The target is the copper chaperone PCu(A)C from Streptomyces. The site in question combines strands and their neighbouring loops, offering prolines, methionines and aromatic rings alongside polar groups.

Target sequence: MSARPSRAARRPLAAVACGAALTLALGACSSSGDDGGAGGGKGKGTASDSSRPQLKISGAYVPQPPTDKMAGGFLTVRNSGGTADELTSVSSDVAGEVEIHRTVKQRMEKVDSLRVPAHGTLTLGRGGNHLMLMDLERKPVKGQTVTFVLHFAESGSVTVKAPVEATNYTPEK

The binder is a 115-residue nanobody (VHH), which starts as: QLQLVESGGGLVQAGGSMRLSCAASRNVVDDLMGWHRQAPGKQRELVAKIYGGDTEYADSVKGRFTISRDNTKNTVYLQMNSLKVEDTAVYYCAAFDFVLFTEYWGQGTQVTVSS

The two are predicted to dock like this:
Amino acid sequence: MSARPSRAARRPLAAVACGAALTLALGACSSSGDDGGAGGGKGKGTASDSSRPQLKISGAYVPQPPTDKMAGGFLTVRNSGGTADELTSVSSDVAGEVEIHRTVKQRMEKVDSLRVPAHGTLTLGRGGNHLMLMDLERKPVKGQTVTFVLHFAESGSVTVKAPVEATNYTPEK
Amino acid sequence: QLQLVESGGGLVQAGGSMRLSCAASRNVVDDLMGWHRQAPGKQRELVAKIYGGDTEYADSVKGRFTISRDNTKNTVYLQMNSLKVEDTAVYYCAAFDFVLFTEYWGQGTQVTVSS
Repeated sequence: MSARPSRAARRPLAAVACGAALTLALGACSSSGDDGGAGGGKGKGTASDSSRPQLKISGAYVPQPPTDKMAGGFLTVRNSGGTADELTSVSSDVAGEVEIHRTVKQRMEKVDSLRVPAHGTLTLGRGGNHLMLMDLERKPVKGQTVTFVLHFAESGSVTVKAPVEATNYTPEK
Repeated sequence: QLQLVESGGGLVQAGGSMRLSCAASRNVVDDLMGWHRQAPGKQRELVAKIYGGDTEYADSVKGRFTISRDNTKNTVYLQMNSLKVEDTAVYYCAAFDFVLFTEYWGQGTQVTVSS
């Protein structure tokens, strides 16, 4: 049943019956885990924890906008896991709505989601993908902090704090 | 990438009117467009800005100046009425690009208001 879902993955036993078929995950049944069985592949099918998305958010910031109507938001999402994820929505404490944008032929375009590739990176930066904060509740001013809640299809919600920087700020990394 | 070219400046008597134009090298419908000015020995200051249908003006020009745009010509205008000697300055067109989060400036056009 499970298709789905949901639950998960509850799986086989992974626990036990690895059994069977689970046969045993012969190597996997041990708590020391990862050493031998992994390659046999076969039965172990459950790749290491690296088979799921494993996201790290860094470099978040908001340039102080030149207006009190909208602002930009930038950050990087690194996925060290073996499965892609998707950024599906964002909310913020300073905006009534946050749109996810990509840039096509120098024009911004709202999208429903952005992919975070397996073993890869999603970058929100100048001239590319970015967040657009709409219906501002307050104008972000340099020295303040904006909170984003990022919603990922597989990883769920991640909260980050983004300093408001000078309008012309460029990360030095 | 974005070039802005101002025109329409010159000499005008106090109380007169003048219209400045700013031609953009691309569609600027999504940009924040504005006019700034710099009088001799002073810092550059905002005069007017327009984004979508929203406009803002410096207090010193409210009721006398009007910013507008014609998106079919990629052009932004500043209509200046009831000009005063203190309006004498170099007027600059500016754009803020929300894709690059970058500001672009024109070279400026001189406006001189004689008493």

Residues are numbered sequentially along each chain, not by an antibody scheme. All structures and binding changes here are computed predictions, not measurements.

In the starting model, the nanobody's CDR3 makes most of the contacts, reaching from the target loop around Pro66, across strand residues such as Phe74 and Met132, to the loop bearing Arg126 and Gly127. CDR1 and CDR2 supply the rest. Each variant is built on, and compared with, the best design so far, called the baseline.

Q: Binder Phe96, in CDR3, rests against target Pro66 and Thr167. What does F96K do?

A: The predicted effect is strongly negative, and the nanobody can no longer be placed reliably on the target. A flexible, charged lysine is probably a poor substitute for a flat ring lying against proline. The baseline stays.

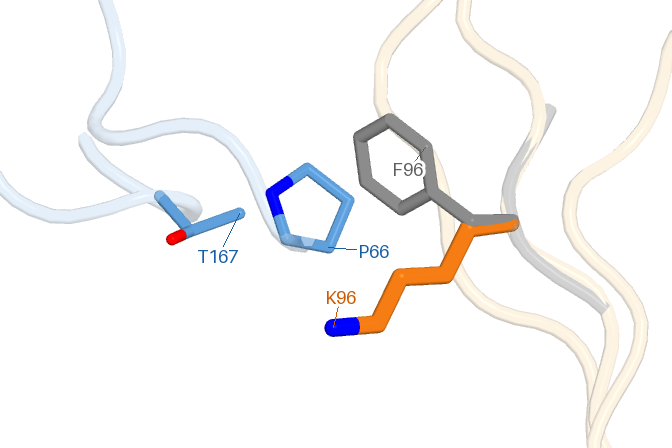
F96K laid onto the baseline pose, with the old side chain gray, the new one orange and target Pro66 and Thr167 blue. Here and below, any dashes link polar atoms that lie close in one sampled model; the discussion ignores those that don't recur across predictions.

Q: F96E+L100V puts an acid in place of that ring and shortens CDR3 Leu100, whose backbone hydrogen-bonds to target Arg126. How does the pair fare?

A: It has a large negative predicted effect, leaves no trustworthy pose and is dropped. The two edits cannot be separated, but the result fits the idea that the surface at target Pro66 suits neither charge.

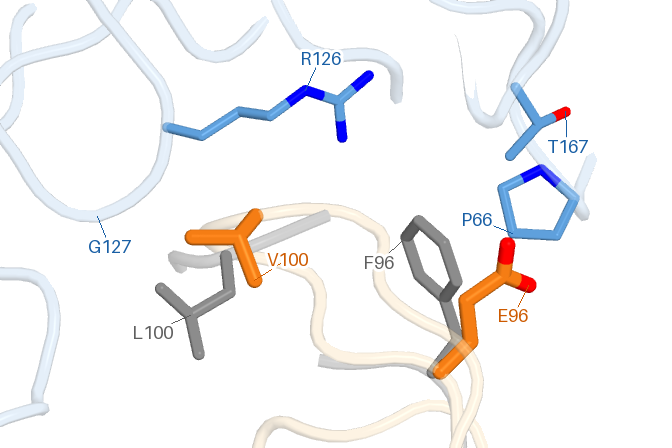
F96E+L100V laid onto the baseline pose, beside target Pro66, Arg126, Gly127 and Thr167.

Q: What if binder Leu100, beside target Arg126, changes alone, as L100D?

A: The predicted effect is neutral, so the baseline stands. Asp100 keeps the backbone hydrogen bond, which probably explains why such a different side chain is tolerated. Elsewhere, binder Leu32 gains contact with target Thr67, while binder Phe98 leaves target Pro66.

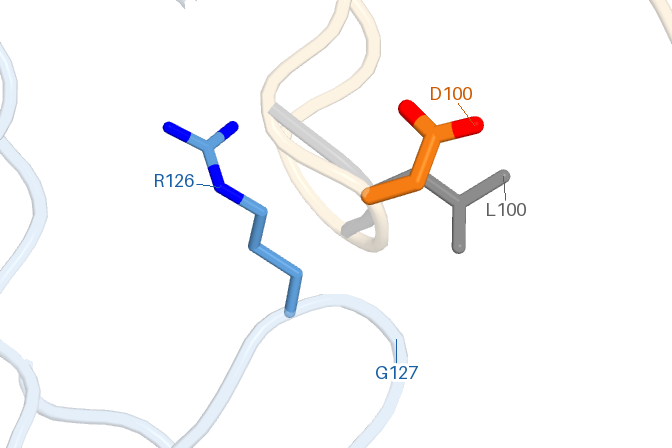
L100D with target Arg126 and Gly127.

Q: In CDR1, Asp30 forms a salt bridge with target Arg107. What follows from D30G+L100E, which removes that side chain and places glutamate by target Arg126?

A: The predicted effect is positive, and both edits enter the baseline. Gly30 has no lasting target contact, and Glu100 retains the backbone bond. The backbone of binder Glu103 gains a hydrogen bond to target Asn168, while binder Phe98 and Val99 lose their packing against target Pro66 and Thr103, respectively. Glycine may let the loops settle differently, though this pair alone cannot assign the credit.

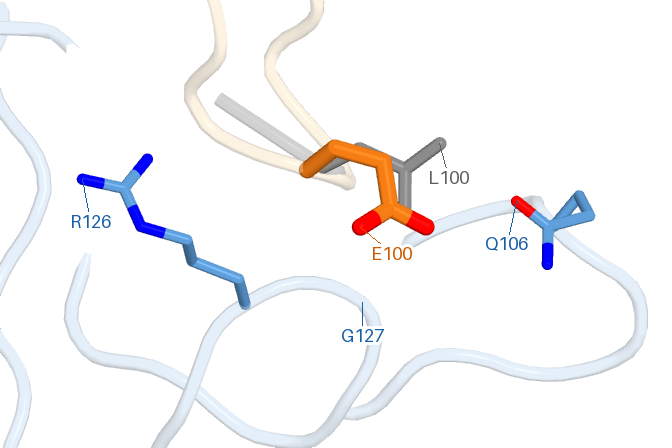
The L100E edit with target Gln106, Arg126 and Gly127.

Q: CDR3 Phe101 now lies against target Gly72, Phe74, Arg126, His130 and Met132, and its backbone bonds to Arg126. What happens with F101D?

A: The predicted effect is sharply negative, with no dependable pose, and the edit is discarded. Aspartate cannot cover the surface that the ring did, and burying its charge in this largely nonpolar patch is likely to be costly.

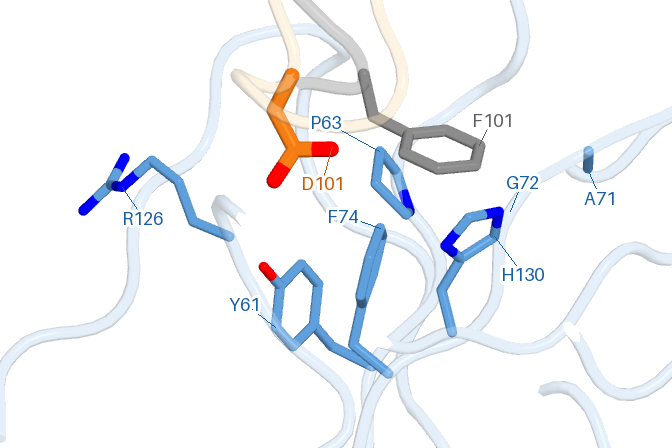
F101D among target residues including Gly72, Phe74, Arg126 and His130.

Q: Binder Val99 touches target Gln106 and Gly127, pairing backbone to backbone with the latter, while binder Thr102 only grazes target Arg126 and Asn168. What comes of V99T+T102D?

A: This variant's predicted effect is negative, and the baseline holds. Thr99 keeps the backbone pairing but packs against target Thr103 instead, and Asp102 just brushes Arg126. The bond from binder Glu103 to target Asn168 disappears. That loss may matter, though either edit could lie behind it.

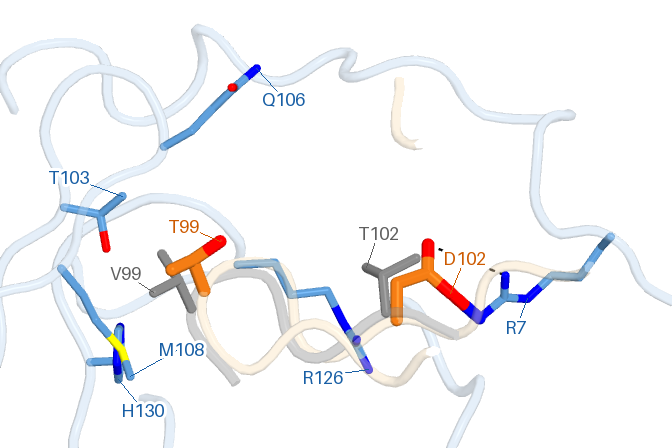
V99T+T102D, with the old binder laid onto the new pose, near target Thr103, Gln106, Met108 and Arg126.

Q: Binder Glu100 holds target Arg126 through its backbone. Does shortening the acid, with E100D, matter?

A: Predicted binding is essentially unchanged, and Glu100 stays. Asp100 keeps the bond and also packs against Arg126. Binder Val99 picks up target Met108, and binder Glu56 no longer sits near the like charge of target Asp68. These changes look helpful, yet bring no clear gain.

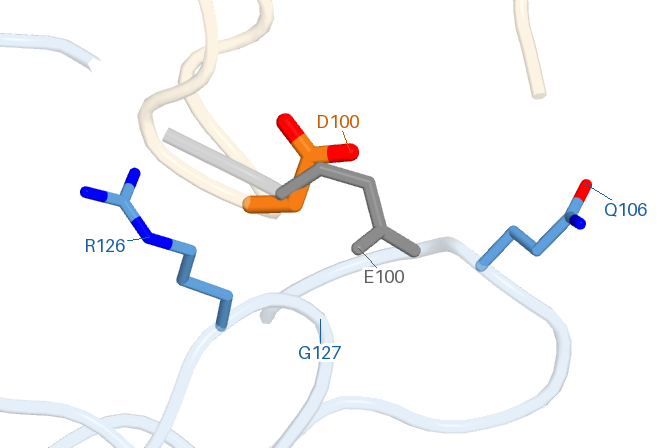
E100D beside target Gln106, Arg126 and Gly127.

Q: And E100L, which returns leucine to the same spot beside target Arg126?

A: Again the predicted effect is neutral, and the baseline keeps Glu100. The backbone bond persists, although binder Val99 loses its packing against target Gly127. Since leucine and glutamate perform alike here, the earlier gain from D30G+L100E appears to belong to D30G.

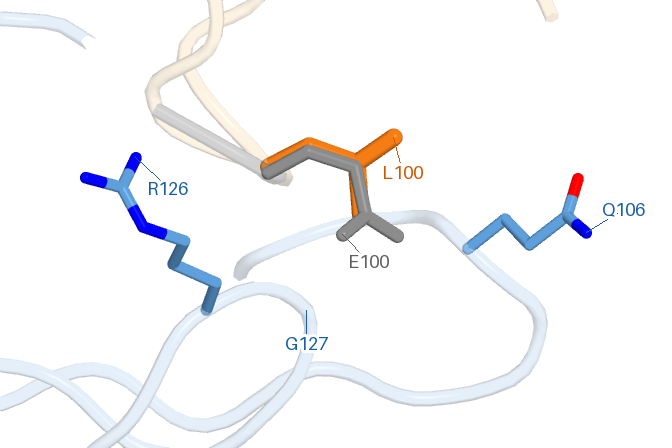
E100L beside target Gln106, Arg126 and Gly127.

Q: CDR3 Phe98 sits among target Met70, Met108 and Met132, and binder Phe101 covers the patch around target Phe74. How does F98Y+F101S compare?

A: A large negative effect is predicted, with no credible placement of the binder, so neither edit is kept. Shrinking Phe101 to a small polar serine is the likelier cause, given F101D, but the tyrosine's share is unknown.

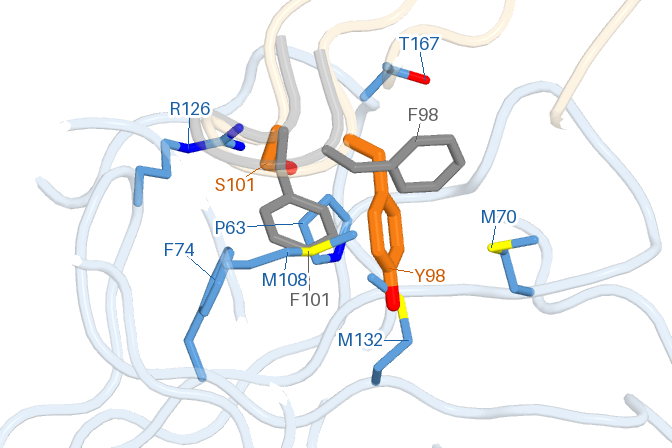
F98Y+F101S laid onto the baseline pose, with target Met70, Phe74, Met108 and Met132.

Q: F96Q+E100Q places glutamine both where the binder meets target Pro66 and Thr167 and where it bonds to target Arg126. What do two neutral amides do?

A: Their predicted effect is strongly negative, the pose becomes uncertain, and the baseline remains. Position 100 has been tolerant, so suspicion falls on position 96, where even an uncharged polar side chain seems unable to replace the ring.

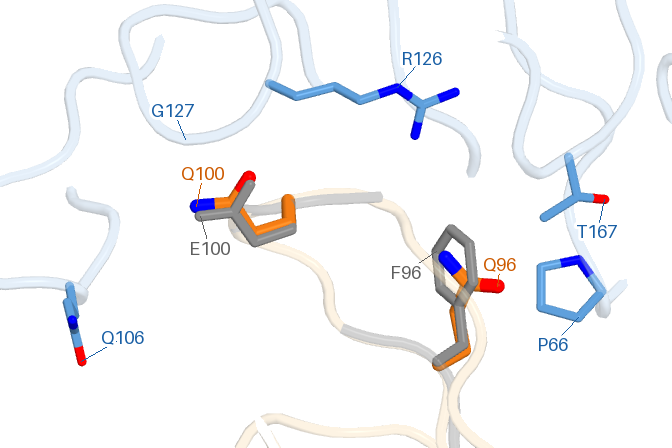
F96Q+E100Q with target Pro66, Arg126, Gly127 and Thr167.

Q: The backbone of CDR3 Glu103 hydrogen-bonds to target Asn168. What is the result of E103L?

A: The predicted effect is positive, and Leu103 joins Gly30 and Glu100 in the baseline. It makes the same backbone bond, so the contacts do not explain the gain. Perhaps an uncharged side chain is easier to accommodate beside this target loop.

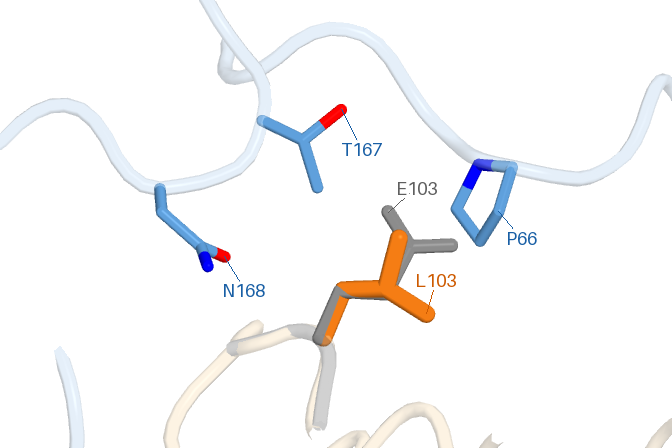
E103L with target Pro66, Thr167 and Asn168.

Q: CDR2 Tyr51 leans on target Met70, one of the three methionines around binder Phe98. Where does Y51R+F98L lead?

A: The predicted effect is negative, and the pair is set aside. Arg51 still touches Met70, as does Leu98, but the leucine no longer reaches target Met108 or Met132. Reduced coverage of the methionines is a plausible cause, though the new charge at position 51 may contribute.

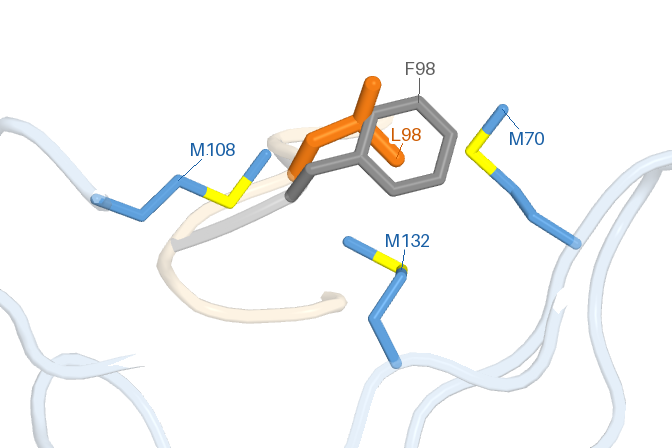
The F98L edit with target Met70, Met108 and Met132.

Q: F96M+F98Y swaps the binder ring on target Pro66 and Thr167 for a flexible hydrophobic chain, and adds a hydroxyl to the ring among the methionines. What happens?

A: The prediction is for a large negative effect, so the baseline is unchanged. Tyr98 touches all three target methionines, whereas Met96 keeps Pro66 but loses Thr167. This suggests that hydrophobicity alone is insufficient at position 96. However, F98Y appears only in poorly ranked pairs, and its hydroxyl could also carry a cost.

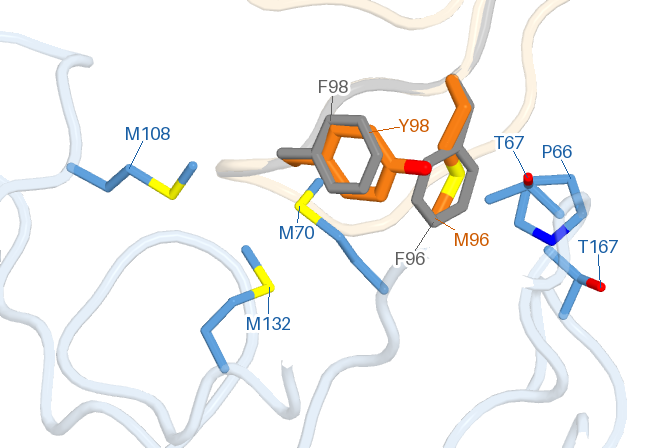
F96M+F98Y with target Pro66, Met70, Met108, Met132 and Thr167.

Q: CDR1 Leu32 contacts target Pro66 and Thr67, and binder Phe101 contacts target Gly72, Phe74, His130 and Met132. What about L32N+F101K?

A: The predicted effect is heavily negative, no reliable complex emerges, and both edits are dropped. Each replaces a nonpolar side chain with a polar one. The outcome matches the other losses of Phe101, so it says little about Leu32 itself.

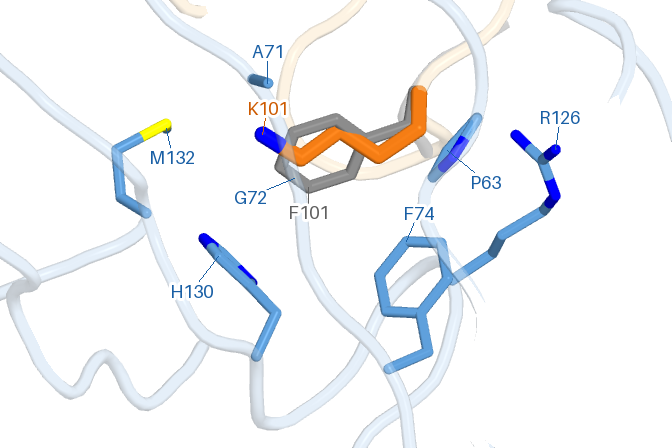
The F101K edit laid onto the baseline pose, near target Gly72, Phe74, His130 and Met132.

Q: Binder Thr102 makes only glancing contact with target Arg126 and Asn168. Does T102E make a difference?

A: Yes, its predicted effect is negative, and threonine stays. Glu102 finds no stable partner and the binder shifts: its Val99 meets target Arg107, and its Leu103 loses the bond to target Asn168. That bond also vanishes in the variant containing T102D, suggesting that an acid here disturbs the adjacent backbone.

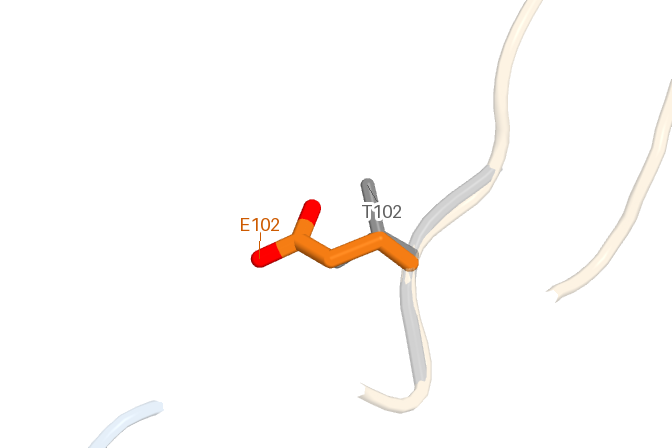
T102E, with the old binder laid onto the new pose and no target residue near enough to draw.

Q: Y51F+F96Y removes a hydroxyl from the binder ring on target Met70 and adds one to the ring on target Pro66 and Thr167. How does this exchange fare?

A: Its predicted effect is positive, and it becomes the baseline. Phe51 and Tyr96 keep their predecessors' contacts, and binder Phe98 gains target Thr67. Retaining both rings probably preserves the fit, while the new distribution of hydroxyls may better suit the surroundings. Neither edit can be credited alone.

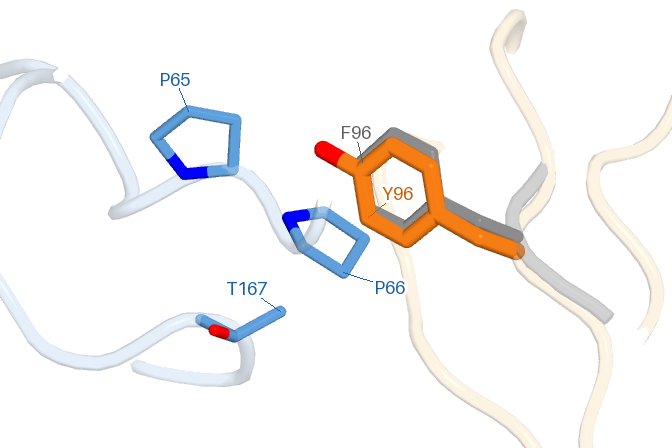
The F96Y edit with target Pro65, Pro66 and Thr167.

The best design overall is therefore D30G+Y51F+F96Y+L100E+E103L. Its predicted binding is far better than that of the start, and its interface is modelled with confidence.

Final sequence: QLQLVESGGGLVQAGGSMRLSCAASRNVVGDLMGWHRQAPGKQRELVAKIFGGDTEYADSVKGRFTISRDNTKNTVYLQMNSLKVEDTAVYYCAAYDFVEFTLYWGQGTQVTVSS

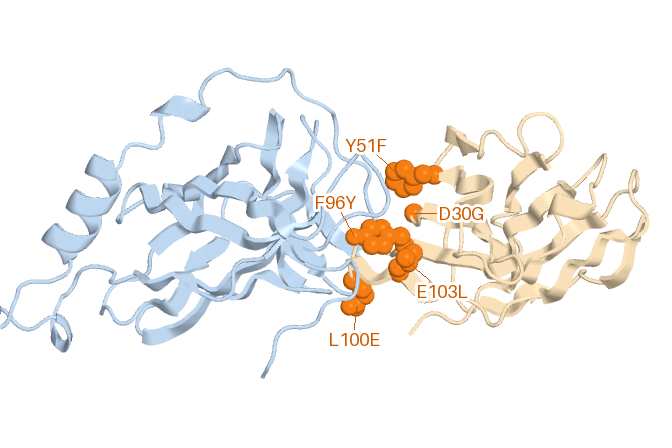
The whole final complex, with the target pale blue, the binder pale orange and side chains that differ from the start as orange spheres.

For this target, the predictions favor a CDR3 that presents three aromatic rings. Binder position 96 suits phenylalanine or tyrosine against target Pro66 and Thr167. Position 101 suits phenylalanine over target Gly72, Phe74, His130 and Met132. Phenylalanine is also favored at position 98, against target Thr67, Met70 and Met132, although that evidence comes only from paired edits. Around this core, binder Leu32 packs against the target's Pro66 loop, binder Lys49 bonds to the Pro66 backbone, and binder Phe51 covers target Met70.

The models also anchor CDR3 through its backbone, from binder Val99 to target Gly127, from positions 100 and 101 to target Arg126, and from position 103 to target Asn168. Binder position 100 accepts leucine, aspartate or glutamate about equally, while leucine is preferred to glutamate at 103, and glycine to a salt-bridging aspartate at 30. The predictions argue against giving up the ring at 96 or 101, placing an acid at 102 and, more tentatively, shrinking the side chain at 98.